User: The target is SH3 domain-binding glutamic acid-rich-like protein from birds.

Target sequence: MSTLKVYSTSVTGSREIKSQQSEVTRILDGKNIKYELVDISQDNALREEMRAKAGNPKAIPPQIVNGDHYCGDYELFVEAVEQNTLQEFLKLA

Starting nanobody sequence: EVQLVESGGGLVQPGRSLTLSCAASGFTVPSYVMGWYRQAPGKQRELVAAIYRSSTGYADSVKGRFTISRDNAKNSIYLQMNSLRPEDTALYYCARFSSYNSGEEDVWGQGTQVTVSS

The predicted pose of the binder on its target:
């Protein structure tokens, strides 16, 4: 089955990042979708893991992955919610 | 001195395979996120694949066809390109991502040309 991860940071000066990652987790929680919250502030290796999985040196939280599949960032997540395609986006279907 | 040297590019027919190599010096490859980028004429440089330890990432356009790998003993990364298409034609660059909060810049190789044509 899936190993859904949401990369986040508990240490940021950006209100945008805080808001975006909170919205992602709130929606997942509200839909009873299980995920692991990965806090990249805990270990630089986690930040590098996130950047590699996203394939983007400028990747910032939130980033969503399911095992080896990169699902997307905040914008793609919100689009999937609006289009009612979240299950496909998360590679859960 | 930090350097990345790509090799393995060339002219190939559609549907064929090619392996690119990137030899690194001046740093240890496993300590950094490494990646392959490409730039086609008139287009922006785009990421192709990246690797950090056991984690990999791929652009949607190459997923399932390209594989990034690393050989720690040779301090090198590779890009195995299968089922090549004309739209894969580009100059391919090896890159090292700067470390978080290091003040370092990303490091780039000179590039190796891949041309996919009949």
């Amino acid at each position: 089955m899936s190993t859904l991860k949401v990369y986040s940071t508990s240490v940021t000066g950006s209100r945008e990042i805080k808001s975006q990652q909170s919205e992602v987790t709130r929606i997942l929680d509200g839909k009873n979708i299980k995920y692991e919250l990965v806090d990249i502030s805990q270990d630089n290796a986690l930040r590098e893991e996130m950047r590699a999985k996203a394939g983007n040196p400028k990747a910032i939280p939130p980033q969503i992955v399911n095992g080896d599949h990169y699902c997307g960032d905040y914008e793609l997540f919100v689009e999937a919610v609006e289009q009612n395609t979240l299950q496909e986006f998360l590679k859960l279907a | 001195e930090v350097q990345l040297v790509e090799s393995g590019g060339g002219l190939v027919q559609p549907g064929r395979s090619l392996t690119l190599s990137c030899a690194a010096s001046g740093f240890t490859v496993p300590s950094y996120v490494m990646g392959w980028y490409r730039q086609a004429p008139g287009k922006q440089r785009e990421l192709v694949a990246a690797i950090y330890r056991s984690s990999t990432g791929y652009a949607d356009s190459v997923k399932g066809r390209f594989t990034i790998s690393r050989d720690n003993a040779k301090n090198s990364i590779y890009l195995q390109m299968n089922s090549l298409r004309p739209e894969d034609t580009a100059l391919y660059y090896c890159a090292r991502f700067s470390s978080y909060n290091s003040g370092e810049e990303d490091v780039w190789g000179q590039g190796t040309q891949v041309t996919v044509s009949s």

All structures and outcomes here are computed predictions, with none measured by experiment.

Binder Glu104, in CDR3, has no steady target contact. Is the E104S variant predicted to be a poorer binder than the start?

Model: No, it is predicted to be far better and becomes the incumbent. Ser104 grazes target Pro57. Binder Glu105 now rests against that proline and Ser99 gains a backbone hydrogen bond to target Arg47, while binder Tyr100 loses its packing there. The smaller, uncharged residue may let CDR3 settle more favorably.

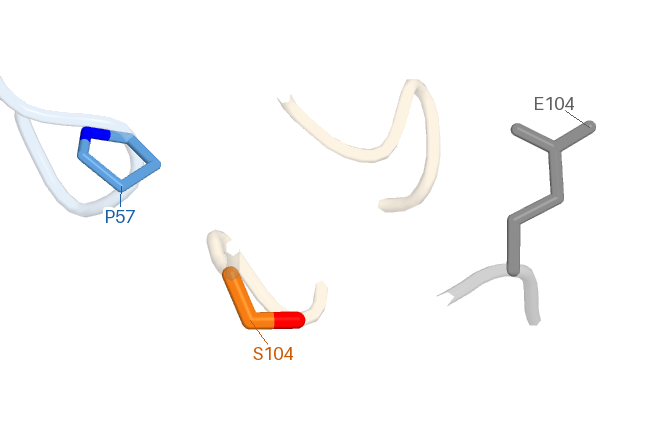
E104S beside target Pro57, with the old binder laid onto the new pose, the old side chain gray, the new orange and target residues blue. Each close-up shows one of several predicted models, with close polar atoms joined by dashes; the text counts only contacts that most of the models share.

User: In CDR3, Ser98 makes a backbone hydrogen bond to target Arg51, and Asn101 brushes target Arg47. Is predicted binding worse after S98G/N101S?

Model: Yes, the variant is predicted to bind far worse than the incumbent. Gly98 keeps the bond and Ser101 grazes target Asn44. Binder Tyr100 returns to target Arg47, but the contacts of binder Ser99 and Glu105 disappear. Either substitution could be responsible.

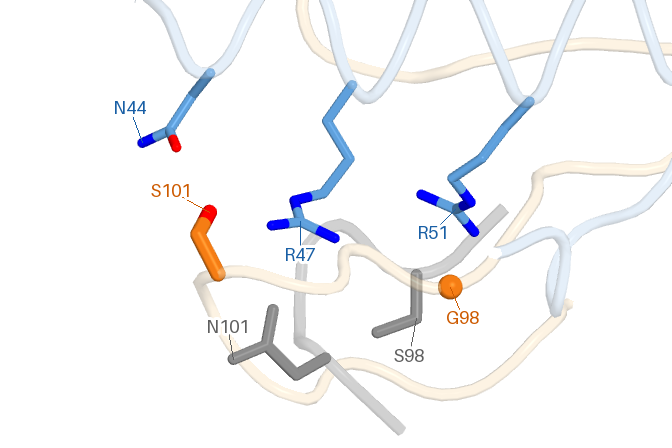
S98G/N101S with target Asn44, Arg47 and Arg51.

User: Does S98G alone, at the residue bonded to target Arg51, give the target a stronger predicted partner?

Model: No, a far weaker one is predicted. The bond survives, but binder Ser99 and Glu105 again lose their contacts as Tyr100 regains target Arg47. Glycine is enough to do the damage, perhaps by loosening the loop in this background.

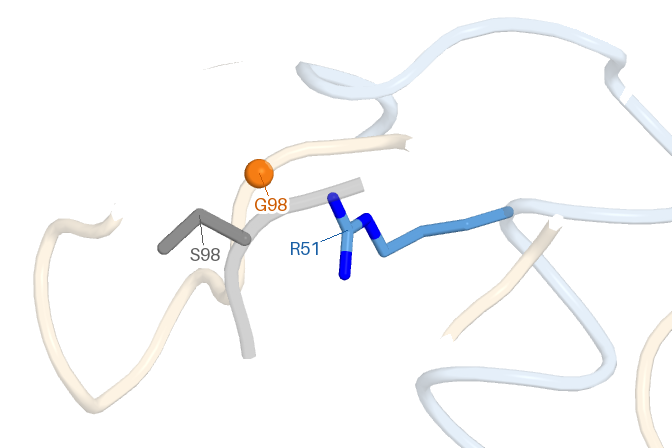
S98G with target Arg51.

User: CDR2 Thr56 lightly touches target Ala52 and Lys53, while CDR3 Phe97 lies against target Arg51, Asn56 and Pro57. Is T56P/F97L a poorer binder?

Model: Yes, it is predicted to be far poorer, with no reliable placement on the target. Proline may distort CDR2, or leucine may cover less surface than the ring; the effects cannot be separated.

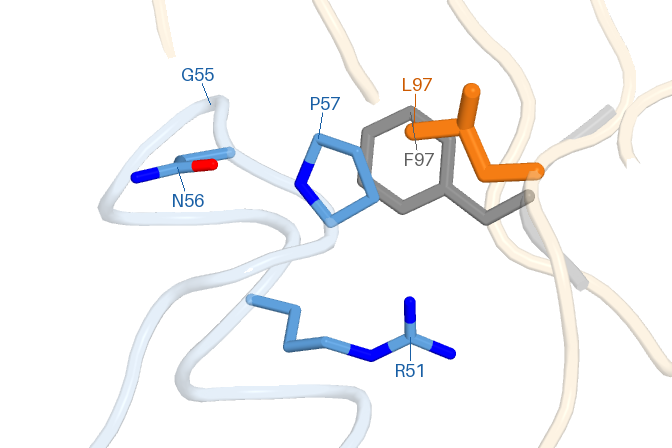
F97L laid onto the incumbent's pose, with target Arg51, Asn56 and Pro57.

User: CDR2 Ala50 sits against target Ala52. Is binding worse after A50Y/F97W, which also changes the ring beside target Pro57?

Model: Yes, computed binding is far worse, and no dependable pose emerges. Both substitutions add bulk where the surfaces already meet, so crowding at either is plausible.

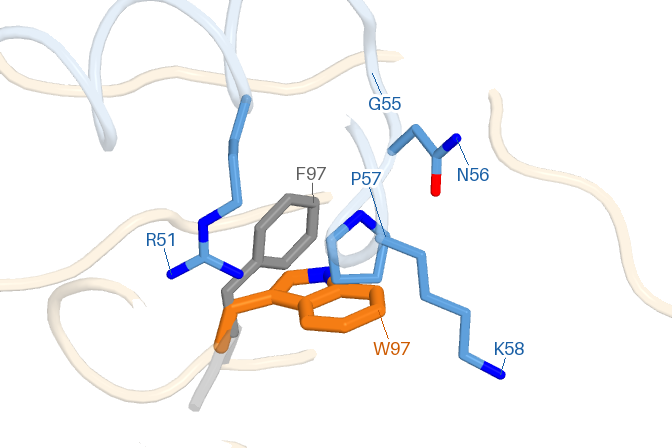
F97W laid onto the incumbent's pose, with target Arg51, Asn56 and Pro57.

User: CDR2 Tyr52 rests on target Ala45 and Glu48. Does Y52K make a stronger partner?

Model: No, the prediction is a far weaker one, with its position unresolved. Lysine might seem suited to a nearby glutamate, but this helical surface probably benefits more from a broad aromatic ring.

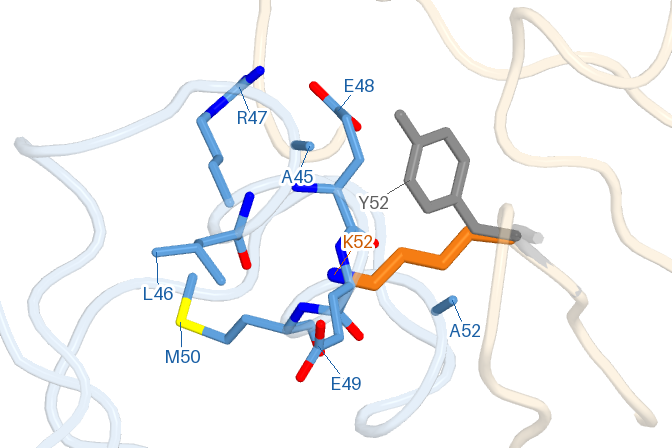
Y52K laid onto the incumbent's pose, with target Ala45, Glu48 and Glu49.

User: CDR1 Val33 contacts target Glu48 and Ala52, and binder Ser98 bonds to target Arg51. Is V33M/S98D a poorer binder?

Model: Yes, far poorer in the prediction, which yields no trustworthy complex. Methionine may be too long, or aspartate's charge hard to accommodate, but neither is tested alone.

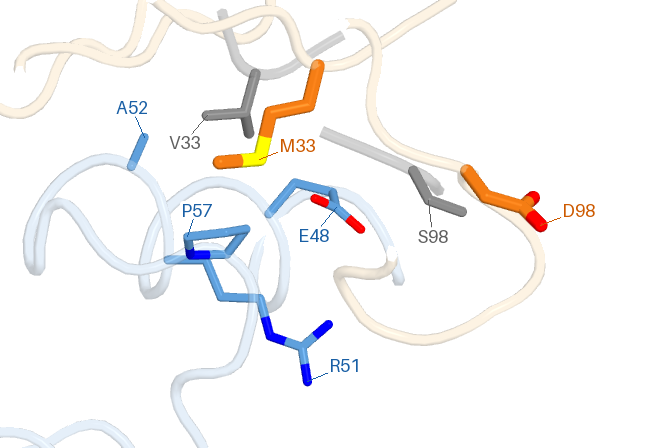
V33M/S98D with target Glu48, Arg51, Ala52 and Pro57.

User: Binder Asn101 only grazes target Arg47. Is binding worse after N101S alone?

Model: No, predicted binding is about the same, and the incumbent stays. Serine makes the same glancing contact, suggesting that the asparagine amide contributes little.

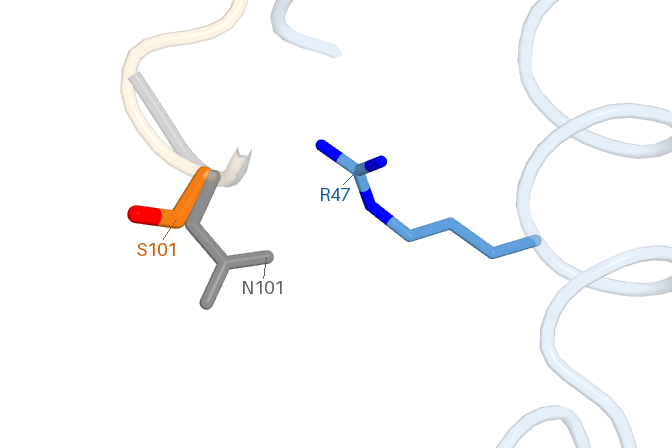
N101S with target Arg47.

User: CDR2 Ile51 makes slight contact with target Ala52. Does I51P give the target a stronger partner?

Model: No, a far weaker one is expected, and its placement is uncertain. With so little direct contact to lose, the likely cause is structural: proline restricts the backbone and removes an amide hydrogen.

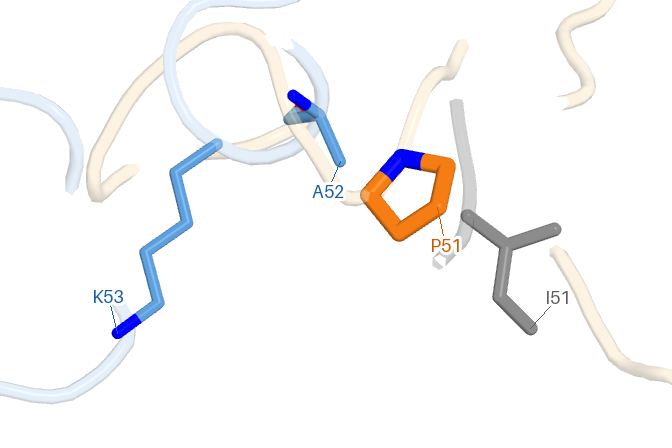
I51P laid onto the incumbent's pose, with target Ala52 and Lys53.

User: Binder Phe97 covers target Arg51, Asn56 and Pro57. Is the F97H variant a poorer binder?

Model: Yes, it is modelled as far poorer, without a convincing pose. Histidine is aromatic but smaller and more polar, so this patch appears to prefer a hydrophobic ring.

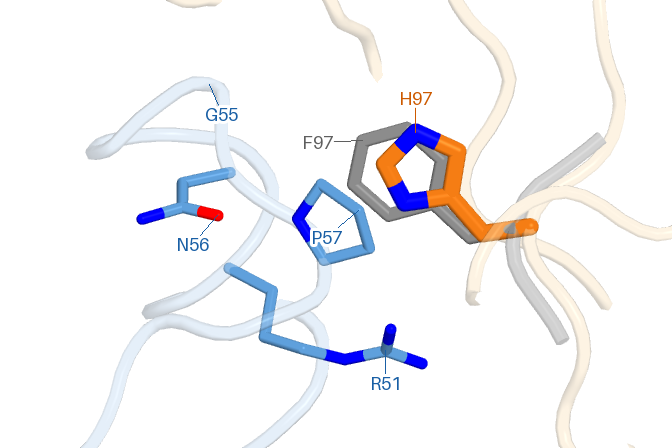
F97H laid onto the incumbent's pose, with target Arg51, Asn56 and Pro57.

User: CDR3 Gly103 skims target Arg51, Pro57 and Lys58. Is binding worse after G103D?

Model: Yes, predicted binding is far worse, with no settled arrangement. Despite the positive charges nearby, aspartate may lack room, or the loop may need glycine's backbone freedom.

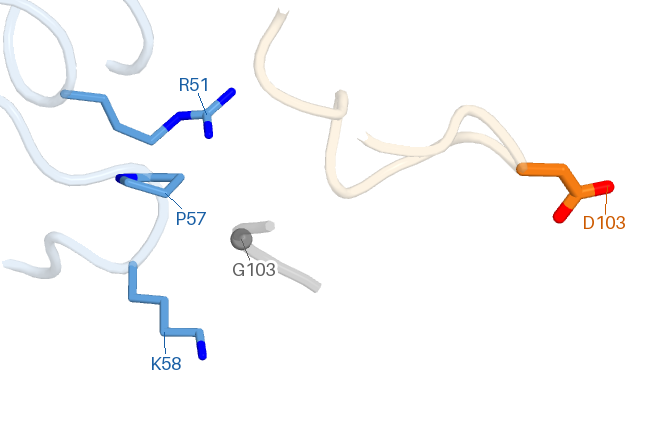
G103D laid onto the incumbent's pose, with target Arg51, Pro57 and Lys58.

User: CDR2 Gly57 and target Ala52 share a hydrogen bond between their backbones. Does G57Y make a stronger partner?

Model: No, a far weaker one is predicted. The binder shifts, and Tyr57 lies against target Ala54 and Gly55 in place of that bond. Binder Ala50, Ser99 and Glu105 lose their contacts too, suggesting that the ring pushes the nanobody out of position.

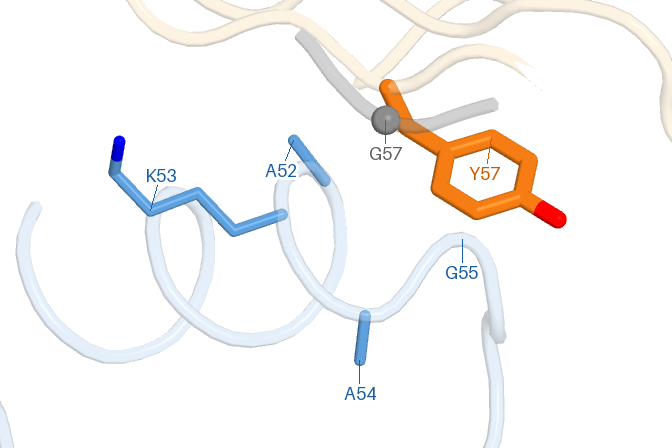
G57Y with target Ala52, Lys53, Ala54 and Gly55.

User: Binder Phe97 presses against target Arg51, Asn56 and Pro57, and binder Ser104 grazes that proline. Is F97P/S104D a poorer binder?

Model: Yes, it is computed to be far poorer and cannot be placed reliably. Losing the ring, constraining the backbone or restoring a negative charge at 104 could each contribute.

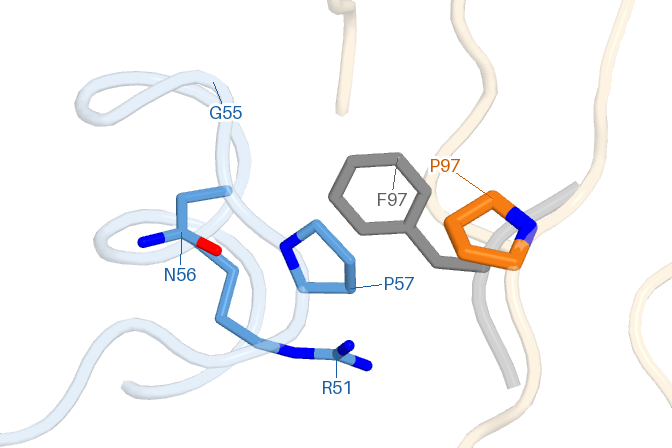
F97P laid onto the incumbent's pose, with target Arg51, Asn56 and Pro57.

User: Binder Ser98 bonds to target Arg51, and binder Asn101 brushes target Arg47. Is binding worse after S98G/N101Y?

Model: Yes, predicted binding is far worse. Gly98 keeps the bond, Tyr101 meets target Asn44, and binder Phe97 adds target Gly55. Binder Ser99 and Glu105 lose their contacts as with S98G alone, and the added packing apparently fails to compensate.

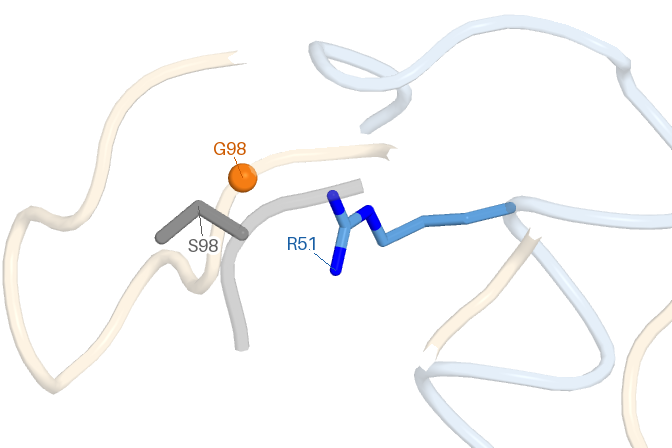
The S98G substitution of this variant, with target Arg51.

User: S98T keeps a hydroxyl on the residue bonded to target Arg51. Does it give a stronger partner?

Model: No, the prediction is far weaker, with no clear docking position. Threonine's extra methyl group may crowd the loop or alter its backbone preference.

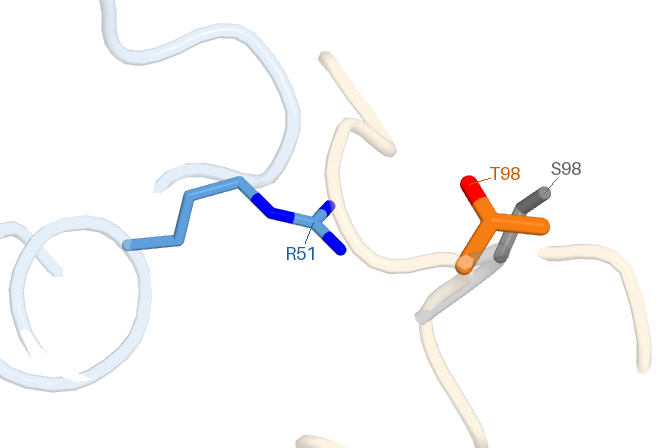
S98T laid onto the incumbent's pose, with target Arg51.

User: G57Q replaces the binder glycine bonded to target Ala52. Is this variant a poorer binder?

Model: Yes, it is predicted to be far poorer, and its pose is uncertain. Together with the tyrosine result, this suggests little room for a sizable side chain here.

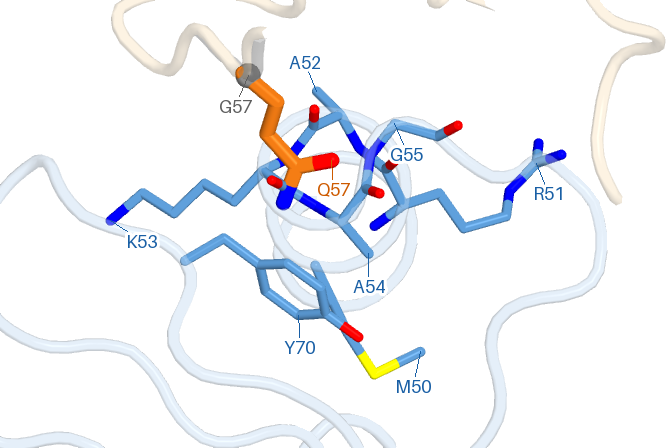
G57Q laid onto the incumbent's pose, with target Ala52, Lys53, Ala54 and Gly55.

User: CDR1 Pro30 has no steady target contact, while binder Ser98 bonds to target Arg51. Is binding worse after P30D/S98G?

Model: No, this variant is predicted to bind far better and becomes the incumbent. Gly98 keeps the bond, and binder Tyr100 lies against target Arg47 and Arg51, although binder Ser99 loses its bond. Since S98G alone fares badly, P30D makes the difference alongside glycine. Asp30 has no steady target contact either, so direct contacts do not explain why. An effect on loop shape or electrostatics is possible.

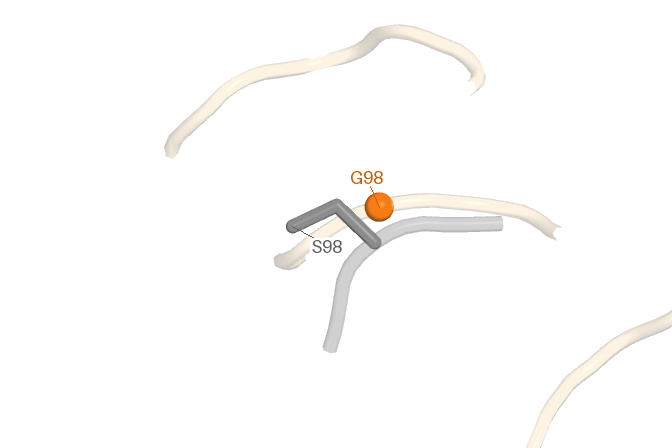
The S98G substitution of this variant, with no target residue close enough to be drawn.

User: Which design is best overall, and what does this target want from a binder?

Model: The best carries P30D/S98G/E104S and is predicted to bind far better than the start, with a confidently modelled interface.

Final sequence: EVQLVESGGGLVQPGRSLTLSCAASGFTVDSYVMGWYRQAPGKQRELVAAIYRSSTGYADSVKGRFTISRDNAKNSIYLQMNSLRPEDTALYYCARFGSYNSGSEDVWGQGTQVTVSS

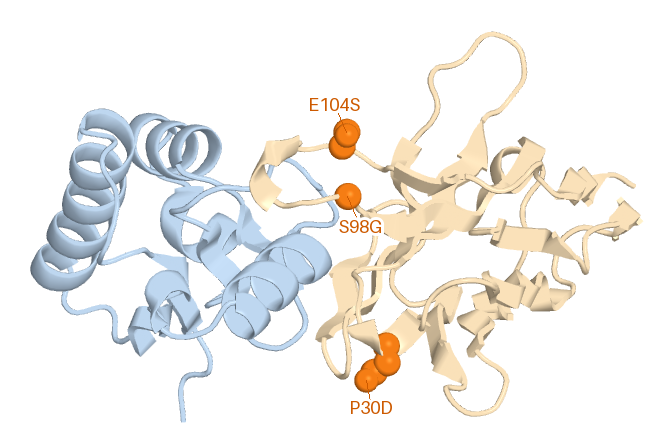
The final complex, with the target pale blue, the binder pale orange and side chains that differ from the start as orange spheres.

The predictions favor a close fit to the target's helix around Ala52 and the following loop. On the binder, that means compact hydrophobic Val33 and Ala50 against target Ala52, though neither is varied alone, and two aromatic rings: Tyr52 on target Ala45, Glu48 and Glu49, and Phe97 on target Arg51, Asn56 and Pro57.

In the final model, binder Tyr100 adds a ring against target Arg47, Arg51 and Ile60, while binder Gly98 and Gly103 make backbone hydrogen bonds to target Arg51 and Lys58, respectively. Other contacts are untested: binder Ser55 meets target Glu49 and Lys53, framework Leu47 meets target Gly55, and framework Lys63 reaches target Asp68 and His69.

The predictions also favor glycine at binder positions 57 and 103, serine over glutamate at 104, and Gly98 when paired with Asp30. They disfavor lysine at 52, histidine at 97, threonine at 98, proline at 51, and added bulk where the binder's backbone approaches the target.